# Editing a minibinder against a PilZ protein

The surface covered by this binder was made mostly of loops. It took in a loop rich in hydrophobic side chains, the neighboring strands, and a largely polar C-terminal tail ending in a leucine. The target was a type IV pilus assembly PilZ protein from Gammaproteobacteria, and the binder was a helical protein of 75 residues.

Target sequence: MSDLSIAGQSGIVRFDVPNNRALYEAYMPFIRNGGLFVGQPHLLDKHFDLGAEVFLLLHLKEQDERVTVAGRVAWVSLPGTQRPPGIGIQFAEPDAMQIQQRIETLLAGQLESDRPTHTL

Starting binder sequence: MTAAEVFRAFRAQGPYGRRFVRRMLRVTRNLSPEEGVDRVRTAVYLWLRTQFPELPESEIRRLTDEVVRAVAASQ

Predicted complex (target, then binder):
Amino acid sequence: MSDLSIAGQSGIVRFDVPNNRALYEAYMPFIRNGGLFVGQPHLLDKHFDLGAEVFLLLHLKEQDERVTVAGRVAWVSLPGTQRPPGIGIQFAEPDAMQIQQRIETLLAGQLESDRPTHTL
Amino acid sequence: MTAAEVFRAFRAQGPYGRRFVRRMLRVTRNLSPEEGVDRVRTAVYLWLRTQFPELPESEIRRLTDEVVRAVAASQ
């Protein structure tokens, strides 16, 4: 029924990424520090403000890898568009370069693809 | 700041910035005009907001609109 206990002071966002296709669709390489779009409608119930600090608990399921990444809410996608509802999270320094490099390694060759993502 | 300056800043980021510009153009060619504009608007907004966090929201939106118009005119 109702959710999920509220994480802490800064807010926690869990993102279970089933495969690299989902990672590609979520990845926002075009913003400073990079970011991920987390298309989970229930996140809209949290009422994150733009700029809000969050900790992204990322589970890369194909790699069986769990990473915690500090970030900031950069975008709130509301229902009623062609994109899923959810939030875009910009990675925060100092960890941004490491997570960007990891994601871009996993997506090697795909970043030049014409396939749409959730943002561009 | 002007749309021309925004495009110059994109390209000054080197190969990554040039890739971003190419992707914007490909997206608008492959989608309906409304959907393409929406995606470019979102991407430019996100880029400006994250690259220039000190700019007022109204200026970011004005620049975003100006860039979107320039992209649409180039089609």
């Amino acid at each position: 029924m109702s959710d999920l206990s509220i994480a802490g002071q800064s807010g926690i966002v869990r993102f279970d990424v089933p495969n690299n296709r989902a990672l590609y669709e979520a990845y926002m390489p075009f913003i400073r520090n990079g970011g991920l779009f987390v298309g989970q409608p229930h996140l809209l119930d949290k009422h994150f403000d733009l700029g809000a600090e969050v900790f992204l608990l990322l589970h890369l399921k194909e790699q069986d890898e769990r990473v915690t990444v500090a970030g900031r809410v950069a975008w709130v996608s509301l229902p009623g568009t062609q994109r899923p509802p959810g939030i875009g999270i910009q990675f925060a320094e100092p960890d941004a370069m490491q997570i960007q490099q990891r994601i871009e390694t996993l997506l090697a060759g795909q970043l030049e693809s014409d396939r749409p993502t959730h943002t561009l | 700041m002007t749309a021309a300056e925004v495009f110059r800043a994109f390209r000054a980021q080197g190969p990554y910035g040039r890739r971003f510009v190419r992707r914007m153009l490909r997206v608008t060619r492959n989608l309906s005009p409304e959907e393409g504009v929406d995606r470019v608007r979102t991407a430019v907004y996100l880029w400006l907001r994250t690259q220039f966090p000190e700019l007022p929201e109204s200026e970011i939106r004005r620049l975003t609109d100006e860039v979107v118009r320039a992209v649409a005119a180039s089609q």

All structures and outcomes here came from computer prediction, and none was measured at the bench. Each trial edited the binder and was compared with the working design, the best version up to that point.

## The faces of helices 2 and 3

In trial 1, A43E was predicted to be severely damaging. Ala43, in binder helix 3, had nestled against the target's Phe30 and Leu120, and with glutamate there the binder could no longer be placed reliably. A larger, charged side chain probably found neither room nor a polar partner between these hydrophobic residues.

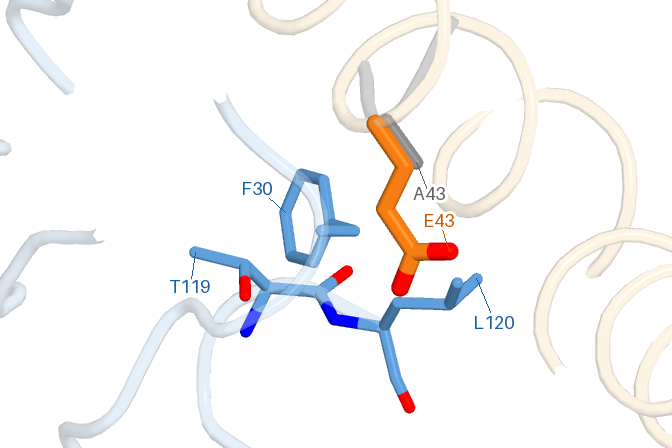
A43E, laid onto the earlier pose near target Phe30, Thr119 and Leu120, with the old side chain gray, the new one orange and target residues blue. Throughout, dashed lines are the polar contacts of just the one model drawn; only those that persist from model to model count as bonds in the text.

Computed binding went up with Y16R in trial 2, and this variant became the working design. Tyr16, in helix 2, had rested on target Pro29 and Phe30 and hydrogen-bonded to the Phe30 backbone. Arginine kept the Pro29 contact and formed a salt bridge with target Glu104, while binder Arg22 gained bridges to target Glu112 and Asp114. Pairing with these acidic residues apparently outweighed the loss of the ring.

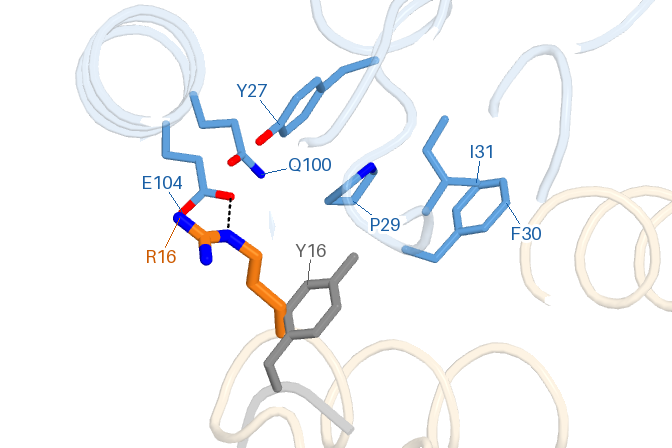
Y16R beside target Pro29, Phe30 and Glu104.

Trial 3, M24H, underperformed badly in silico. Histidine lay more fully against target Leu120 than the binder's methionine had, although links to the target's Leu111 and Asp114 were lost elsewhere in helix 2. The local contact did not explain the drop, but a rigid, polar ring may have suited this hydrophobic spot poorly.

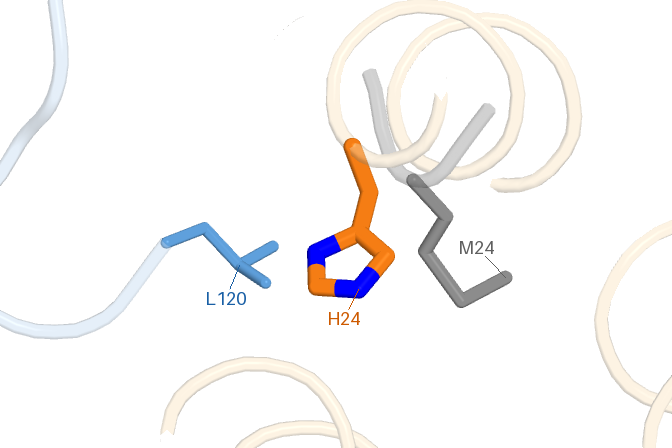
M24H next to target Leu120.

The R49F edit of trial 4 was predicted to be tolerated, without benefit, and was not kept. In helix 3, phenylalanine preserved the arginine's contact with target Leu50 and also reached target Ala74. Some polar links from helix 2 disappeared, possibly offsetting the added hydrophobic contact.

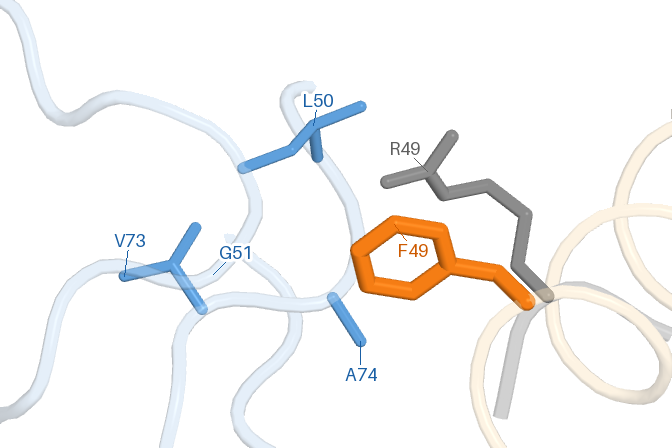
R49F near target Leu50 and Ala74.

R23K, in trial 5, was expected to help and was carried forward. Binder Arg23 had hydrogen-bonded to target Tyr24 and to the tail backbone at Ser113, Arg115 and Leu120. Lysine gave up the Ser113 bond, retained the others and settled against target Asp114. Its compact charged tip may have fitted the curve of the tail better than the broad guanidinium group.

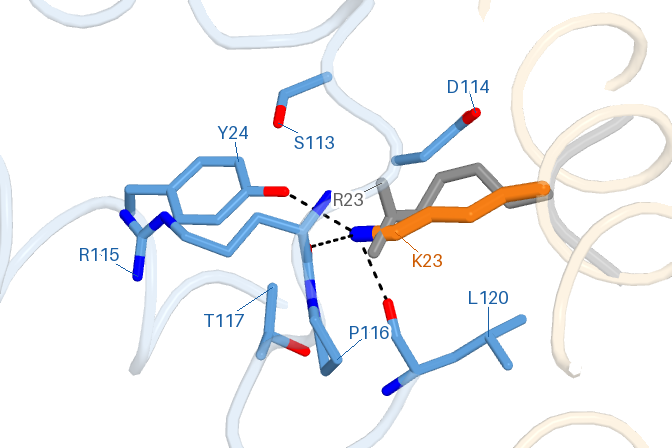
R23K among target Tyr24, Ser113, Asp114, Arg115 and Leu120.

With V44A in trial 6, computed binding stayed about level, and valine was retained. Neither side chain at this helix 3 position made lasting contact with the target, and new contacts elsewhere with target Thr119 and Leu120 brought no net gain.

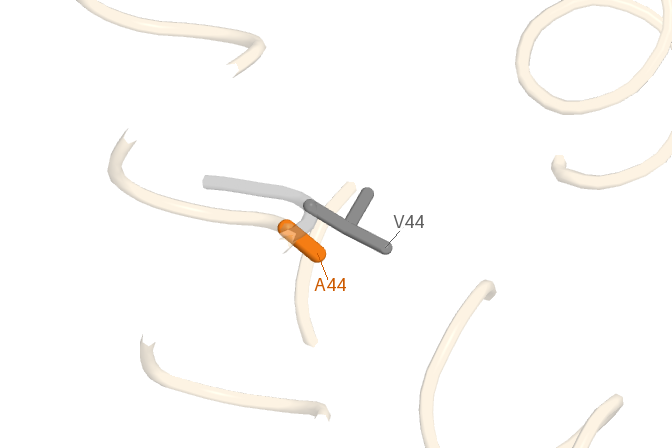
V44A, with no target residue close enough to draw.

Trial 7 combined R16Q/F20L/Q51T and was expected to give a weaker binder. Gln16 made a hydrogen bond to target Glu104 in place of the salt bridge. Leu20 held on to target Phe30 and reached Pro29 but lost Leu120, while Thr51, like the glutamine before it, only grazed target Arg32. Either of the first two edits could have been costly, but their effects were not separable here.

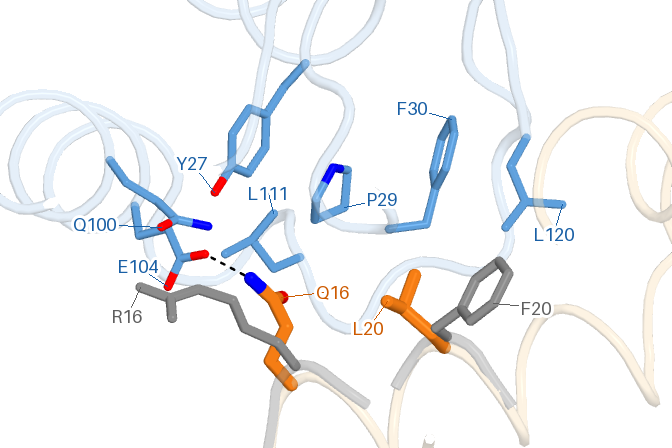
R16Q/F20L near target Pro29, Phe30, Glu104 and Leu120.

In trial 8, T28V outperformed the working design in silico and replaced it. Position 28 of helix 2 had no persistent target contact with either residue, but binder Met24 and Val27 now leaned on target Leu120. The benefit was presumably indirect: exchanging a hydroxyl for a methyl group may have improved the binder's internal packing.

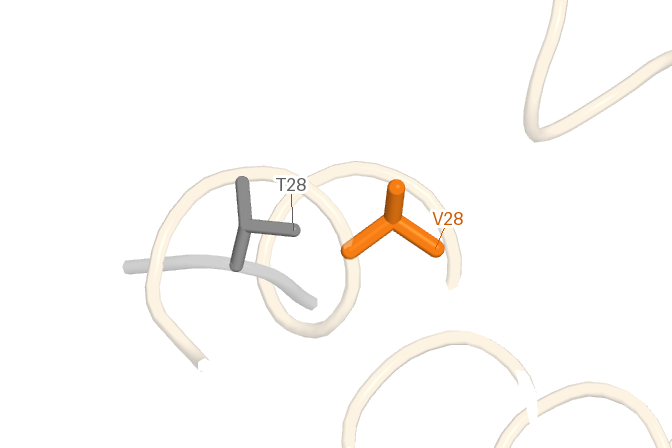
T28V, with no target residue near enough to be shown.

## Around the target's Phe30 loop and Arg83

T50Q was expected to hurt greatly in trial 9. Thr50, in binder helix 3, had fitted against target Ile31 and Gln90 while hydrogen-bonding to the Arg32 backbone. Glutamine kept that bond but shifted onto Arg32, leaving Ile31 and Gln90, and binder Leu46 lost target Phe30. A short, branched side chain seemed to seat this end of the helix better.

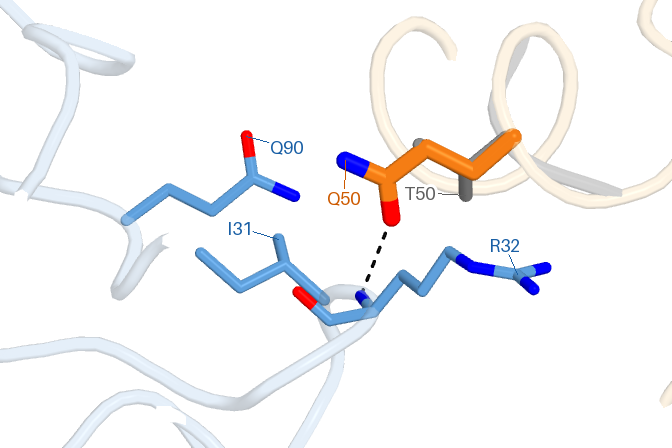
T50Q near target Ile31, Arg32 and Gln90, with the old binder laid onto the new pose.

Computed binding fell sharply with F20Y in trial 10. Phe20, in helix 2, had spanned the target's Phe30 and Leu120, whereas tyrosine touched Pro29 and Phe30. Binder Val27 also lost Leu120. The added hydroxyl probably displaced the ring from a snug hydrophobic site.

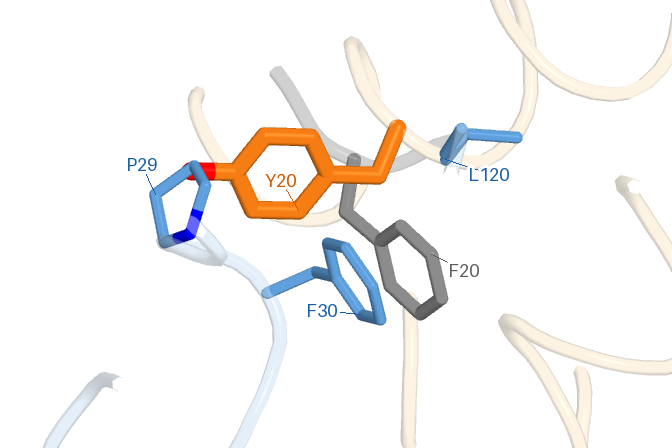
F20Y beside target Pro29, Phe30 and Leu120.

Trial 11 made F20L on its own, and the result was expected to be a much weaker binder. Leucine also contacted target Pro29 and Phe30 without reaching Leu120. That a smaller hydrophobic residue and a larger aromatic one lost the same contact suggested that shape mattered here, with phenylalanine able to join the target's loop to its tail.

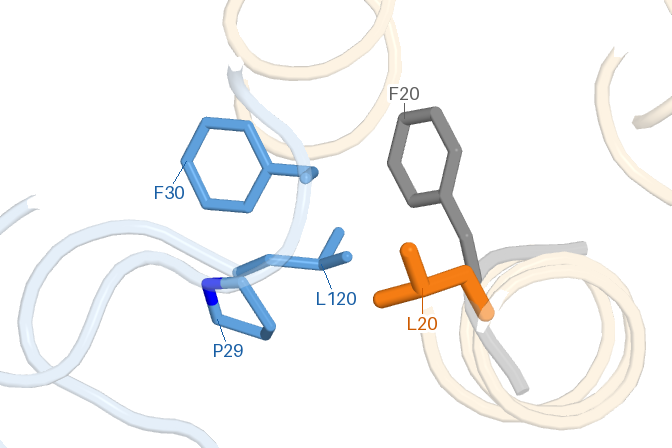
F20L beside target Pro29, Phe30 and Leu120.

In trial 12, Q51R made no appreciable difference in silico and was set aside. Arginine turned a glancing contact with target Arg32 into a fuller one and hydrogen-bonded to the Phe30 backbone. Bringing like charges together may have canceled those gains.

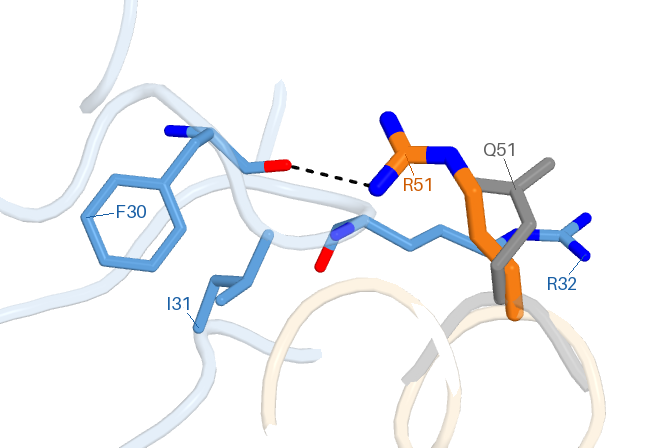
Q51R near target Phe30, Ile31 and Arg32.

R39N, in trial 13, was predicted to be highly damaging. Although binder Arg39 sat close to the like-charged target Arg83, it reached from helix 3 to hydrogen-bond with the backbone of target Thr117. The shorter asparagine lost this bond and merely brushed Arg83, Thr119 and Leu120. Holding the tail evidently counted for more than relieving the repulsion.

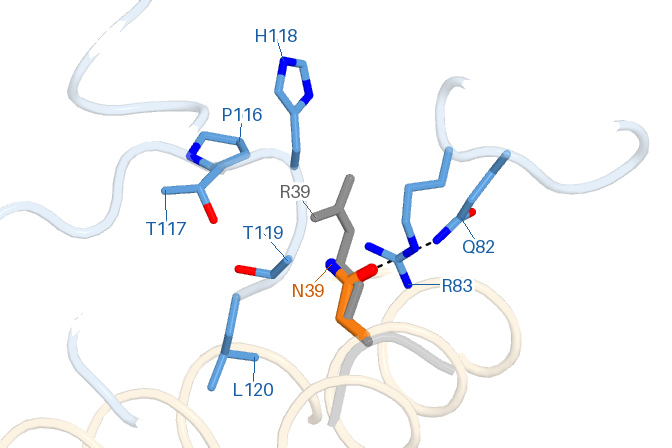
R39N among target Arg83, Thr117, Thr119 and Leu120.

## From Glu104 and the tail to the end of helix 3

Trial 14 reversed a charge with R16D, and computed binding dropped steeply. The salt bridge to target Glu104 vanished, and aspartate found no stable partner. A short acidic residue was probably both unable to span the gap and repelled by the glutamate, consistent with the earlier benefit of arginine.

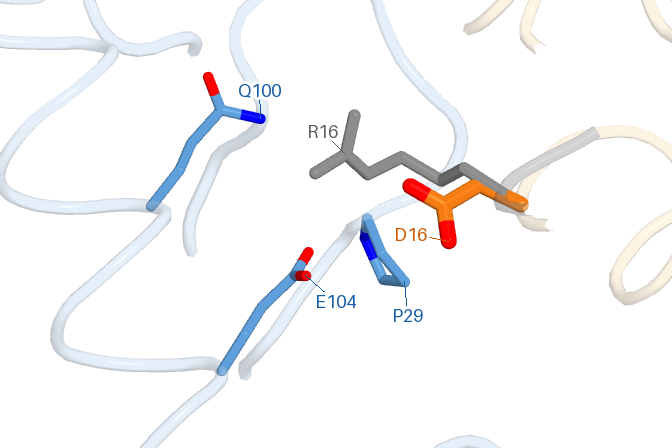
R16D near target Pro29, Gln100 and Glu104.

F20I/R39Q/L46R underperformed by a wide margin in trial 15. No dependable binding geometry emerged, so the new side chains had no contacts to interpret. The edits removed the ring spanning target Phe30 and Leu120 and the arginine holding Thr117, and put a charge where binder Leu46 had met target Phe30, Ala74 and Trp75. Any of these could have contributed.

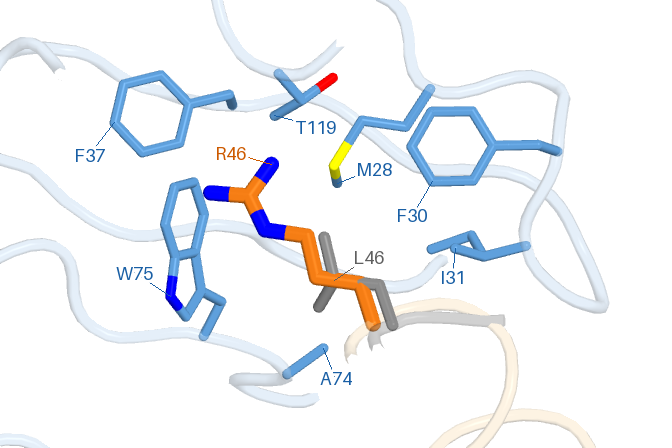
L46R, laid onto the earlier pose near target Phe30, Ala74 and Trp75.

In trial 16, K23R/M24F/W47F was expected to hurt substantially. Arg23 bonded to the target's tail backbone but lacked lysine's contacts with Tyr24 and Asp114. Phe24 still touched target Leu120, while Phe47, in helix 3, could not supply tryptophan's hydrogen bond to the target's Phe30 backbone. Only the first edit had a precedent, arginine having trailed lysine in trial 5, so the large loss could not be assigned to one position.

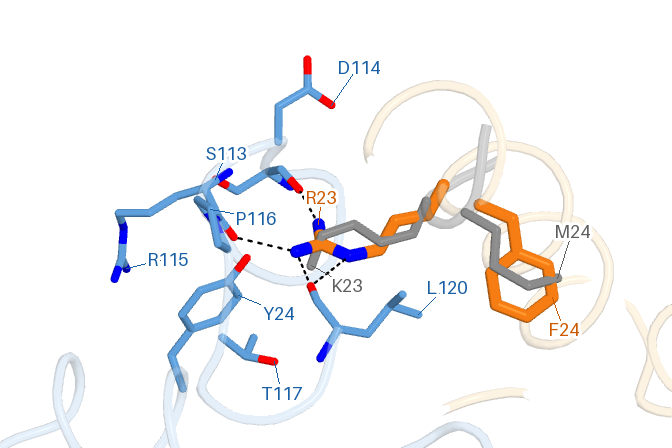
K23R/M24F near target Tyr24, Asp114, Arg115 and Leu120.

The K23M variant of trial 17 was expected to be a far weaker binder. Methionine kept the contact with target Leu120 but lost Asp114 and the hydrogen bonds to Tyr24 and the Arg115 backbone. Binder Arg19 also parted from target Glu112. Since methionine resembles lysine in length, the charged, hydrogen-bonding tip was the likely missing feature.

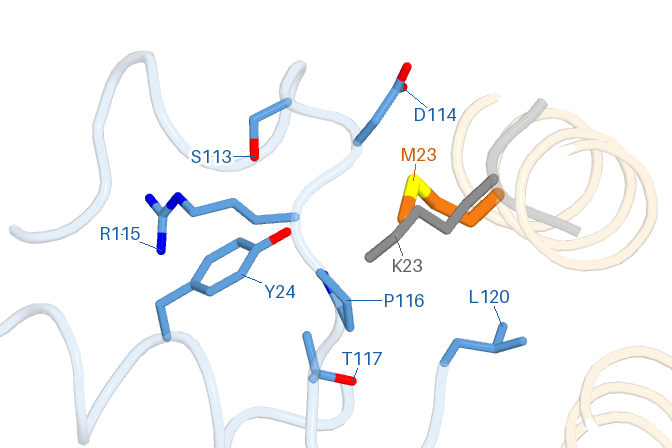
K23M among target Tyr24, Asp114, Arg115 and Leu120.

Trial 18, A9L/Q51H/R69A, was predicted to be advantageous, and all three edits entered the working design. His51 lay against target Ile31 and Arg32, where glutamine had only skimmed Arg32, although binder Trp47 lost its backbone hydrogen bond to the target. Positions 9 and 69, in helices 1 and 4, stayed clear of the interface. Histidine offered the most visible explanation, but effects on the binder's own fold could not be excluded.

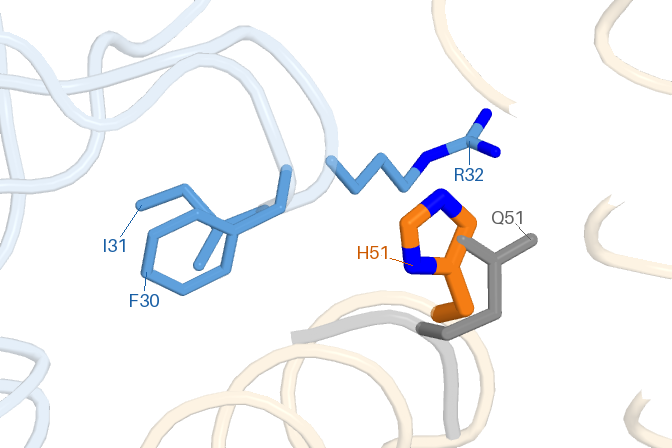
Q51H beside target Phe30, Ile31 and Arg32.

With W47T in trial 19, computed binding went down heavily. Tryptophan had only lightly touched target Phe30 and Ile31, whereas threonine met Phe30 and hydrogen-bonded to its backbone, so local contacts did not account for the result. Binder Arg19 lost target Glu104 and binder Met24 lost target Leu120, suggesting that the large ring had helped support the arrangement of the helices.

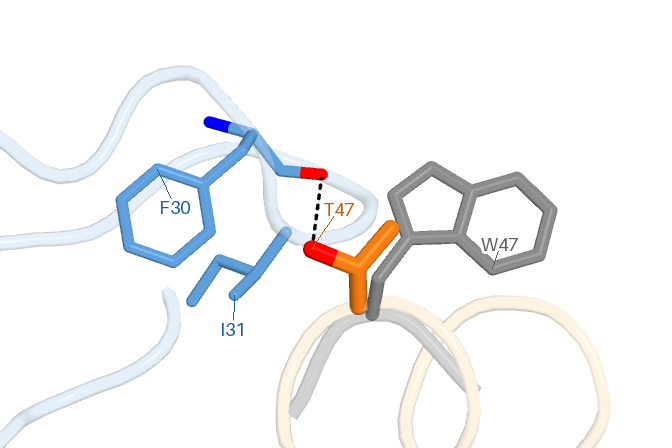
W47T near target Phe30 and Ile31.

## The complete interface

The best design overall came from trial 18 and carried A9L/Y16R/R23K/T28V/Q51H/R69A. It far outperformed the starting binder in silico, and its interface was predicted with confidence.

Final binder sequence: MTAAEVFRLFRAQGPRGRRFVRKMLRVVRNLSPEEGVDRVRTAVYLWLRTHFPELPESEIRRLTDEVVAAVAASQ

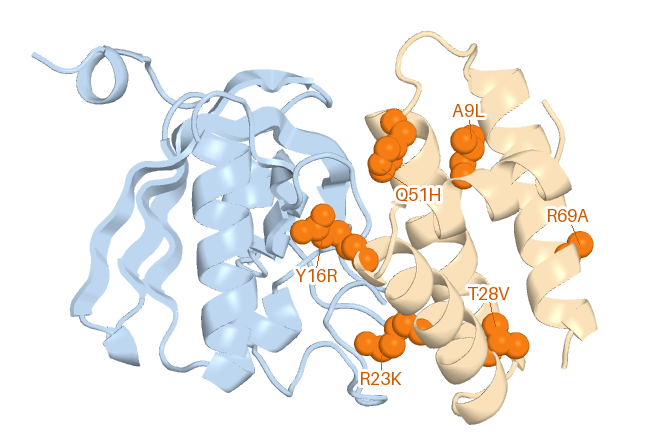
The final complex, with the target pale blue, the binder pale orange and side chains that differ from the start as orange spheres.

The predictions favored a close hydrophobic fit around the target's Phe30 and Leu120. On the binder, this meant phenylalanine at 20 and a small alanine at 43, supported by Met24 and Val27 against Leu120 and by Leu46 against Phe30 and Trp75. Short, branched Thr50 suited the target's Ile31 and Gln90, and His51 belonged to a favorable combination. Val28 and bulky Trp47 appeared to help indirectly.

Around this center, the predictions favored long, positively charged binder residues: Arg16 for target Glu104, Lys23 for Tyr24 and the tail, and Arg39 for the Thr117 backbone. Binder Arg19 and Arg26 added salt bridges to the target's acidic residues, and Asp38 paired with target Arg83. The changes to avoid were an acid at binder position 16 or 43, a reshaped side chain at 20, a ring at 24, an uncharged residue at 23, a shorter one at 39 or 47, and a longer one at 50. Extra contacts alone, as with Phe49 or Arg51, did not raise predicted binding.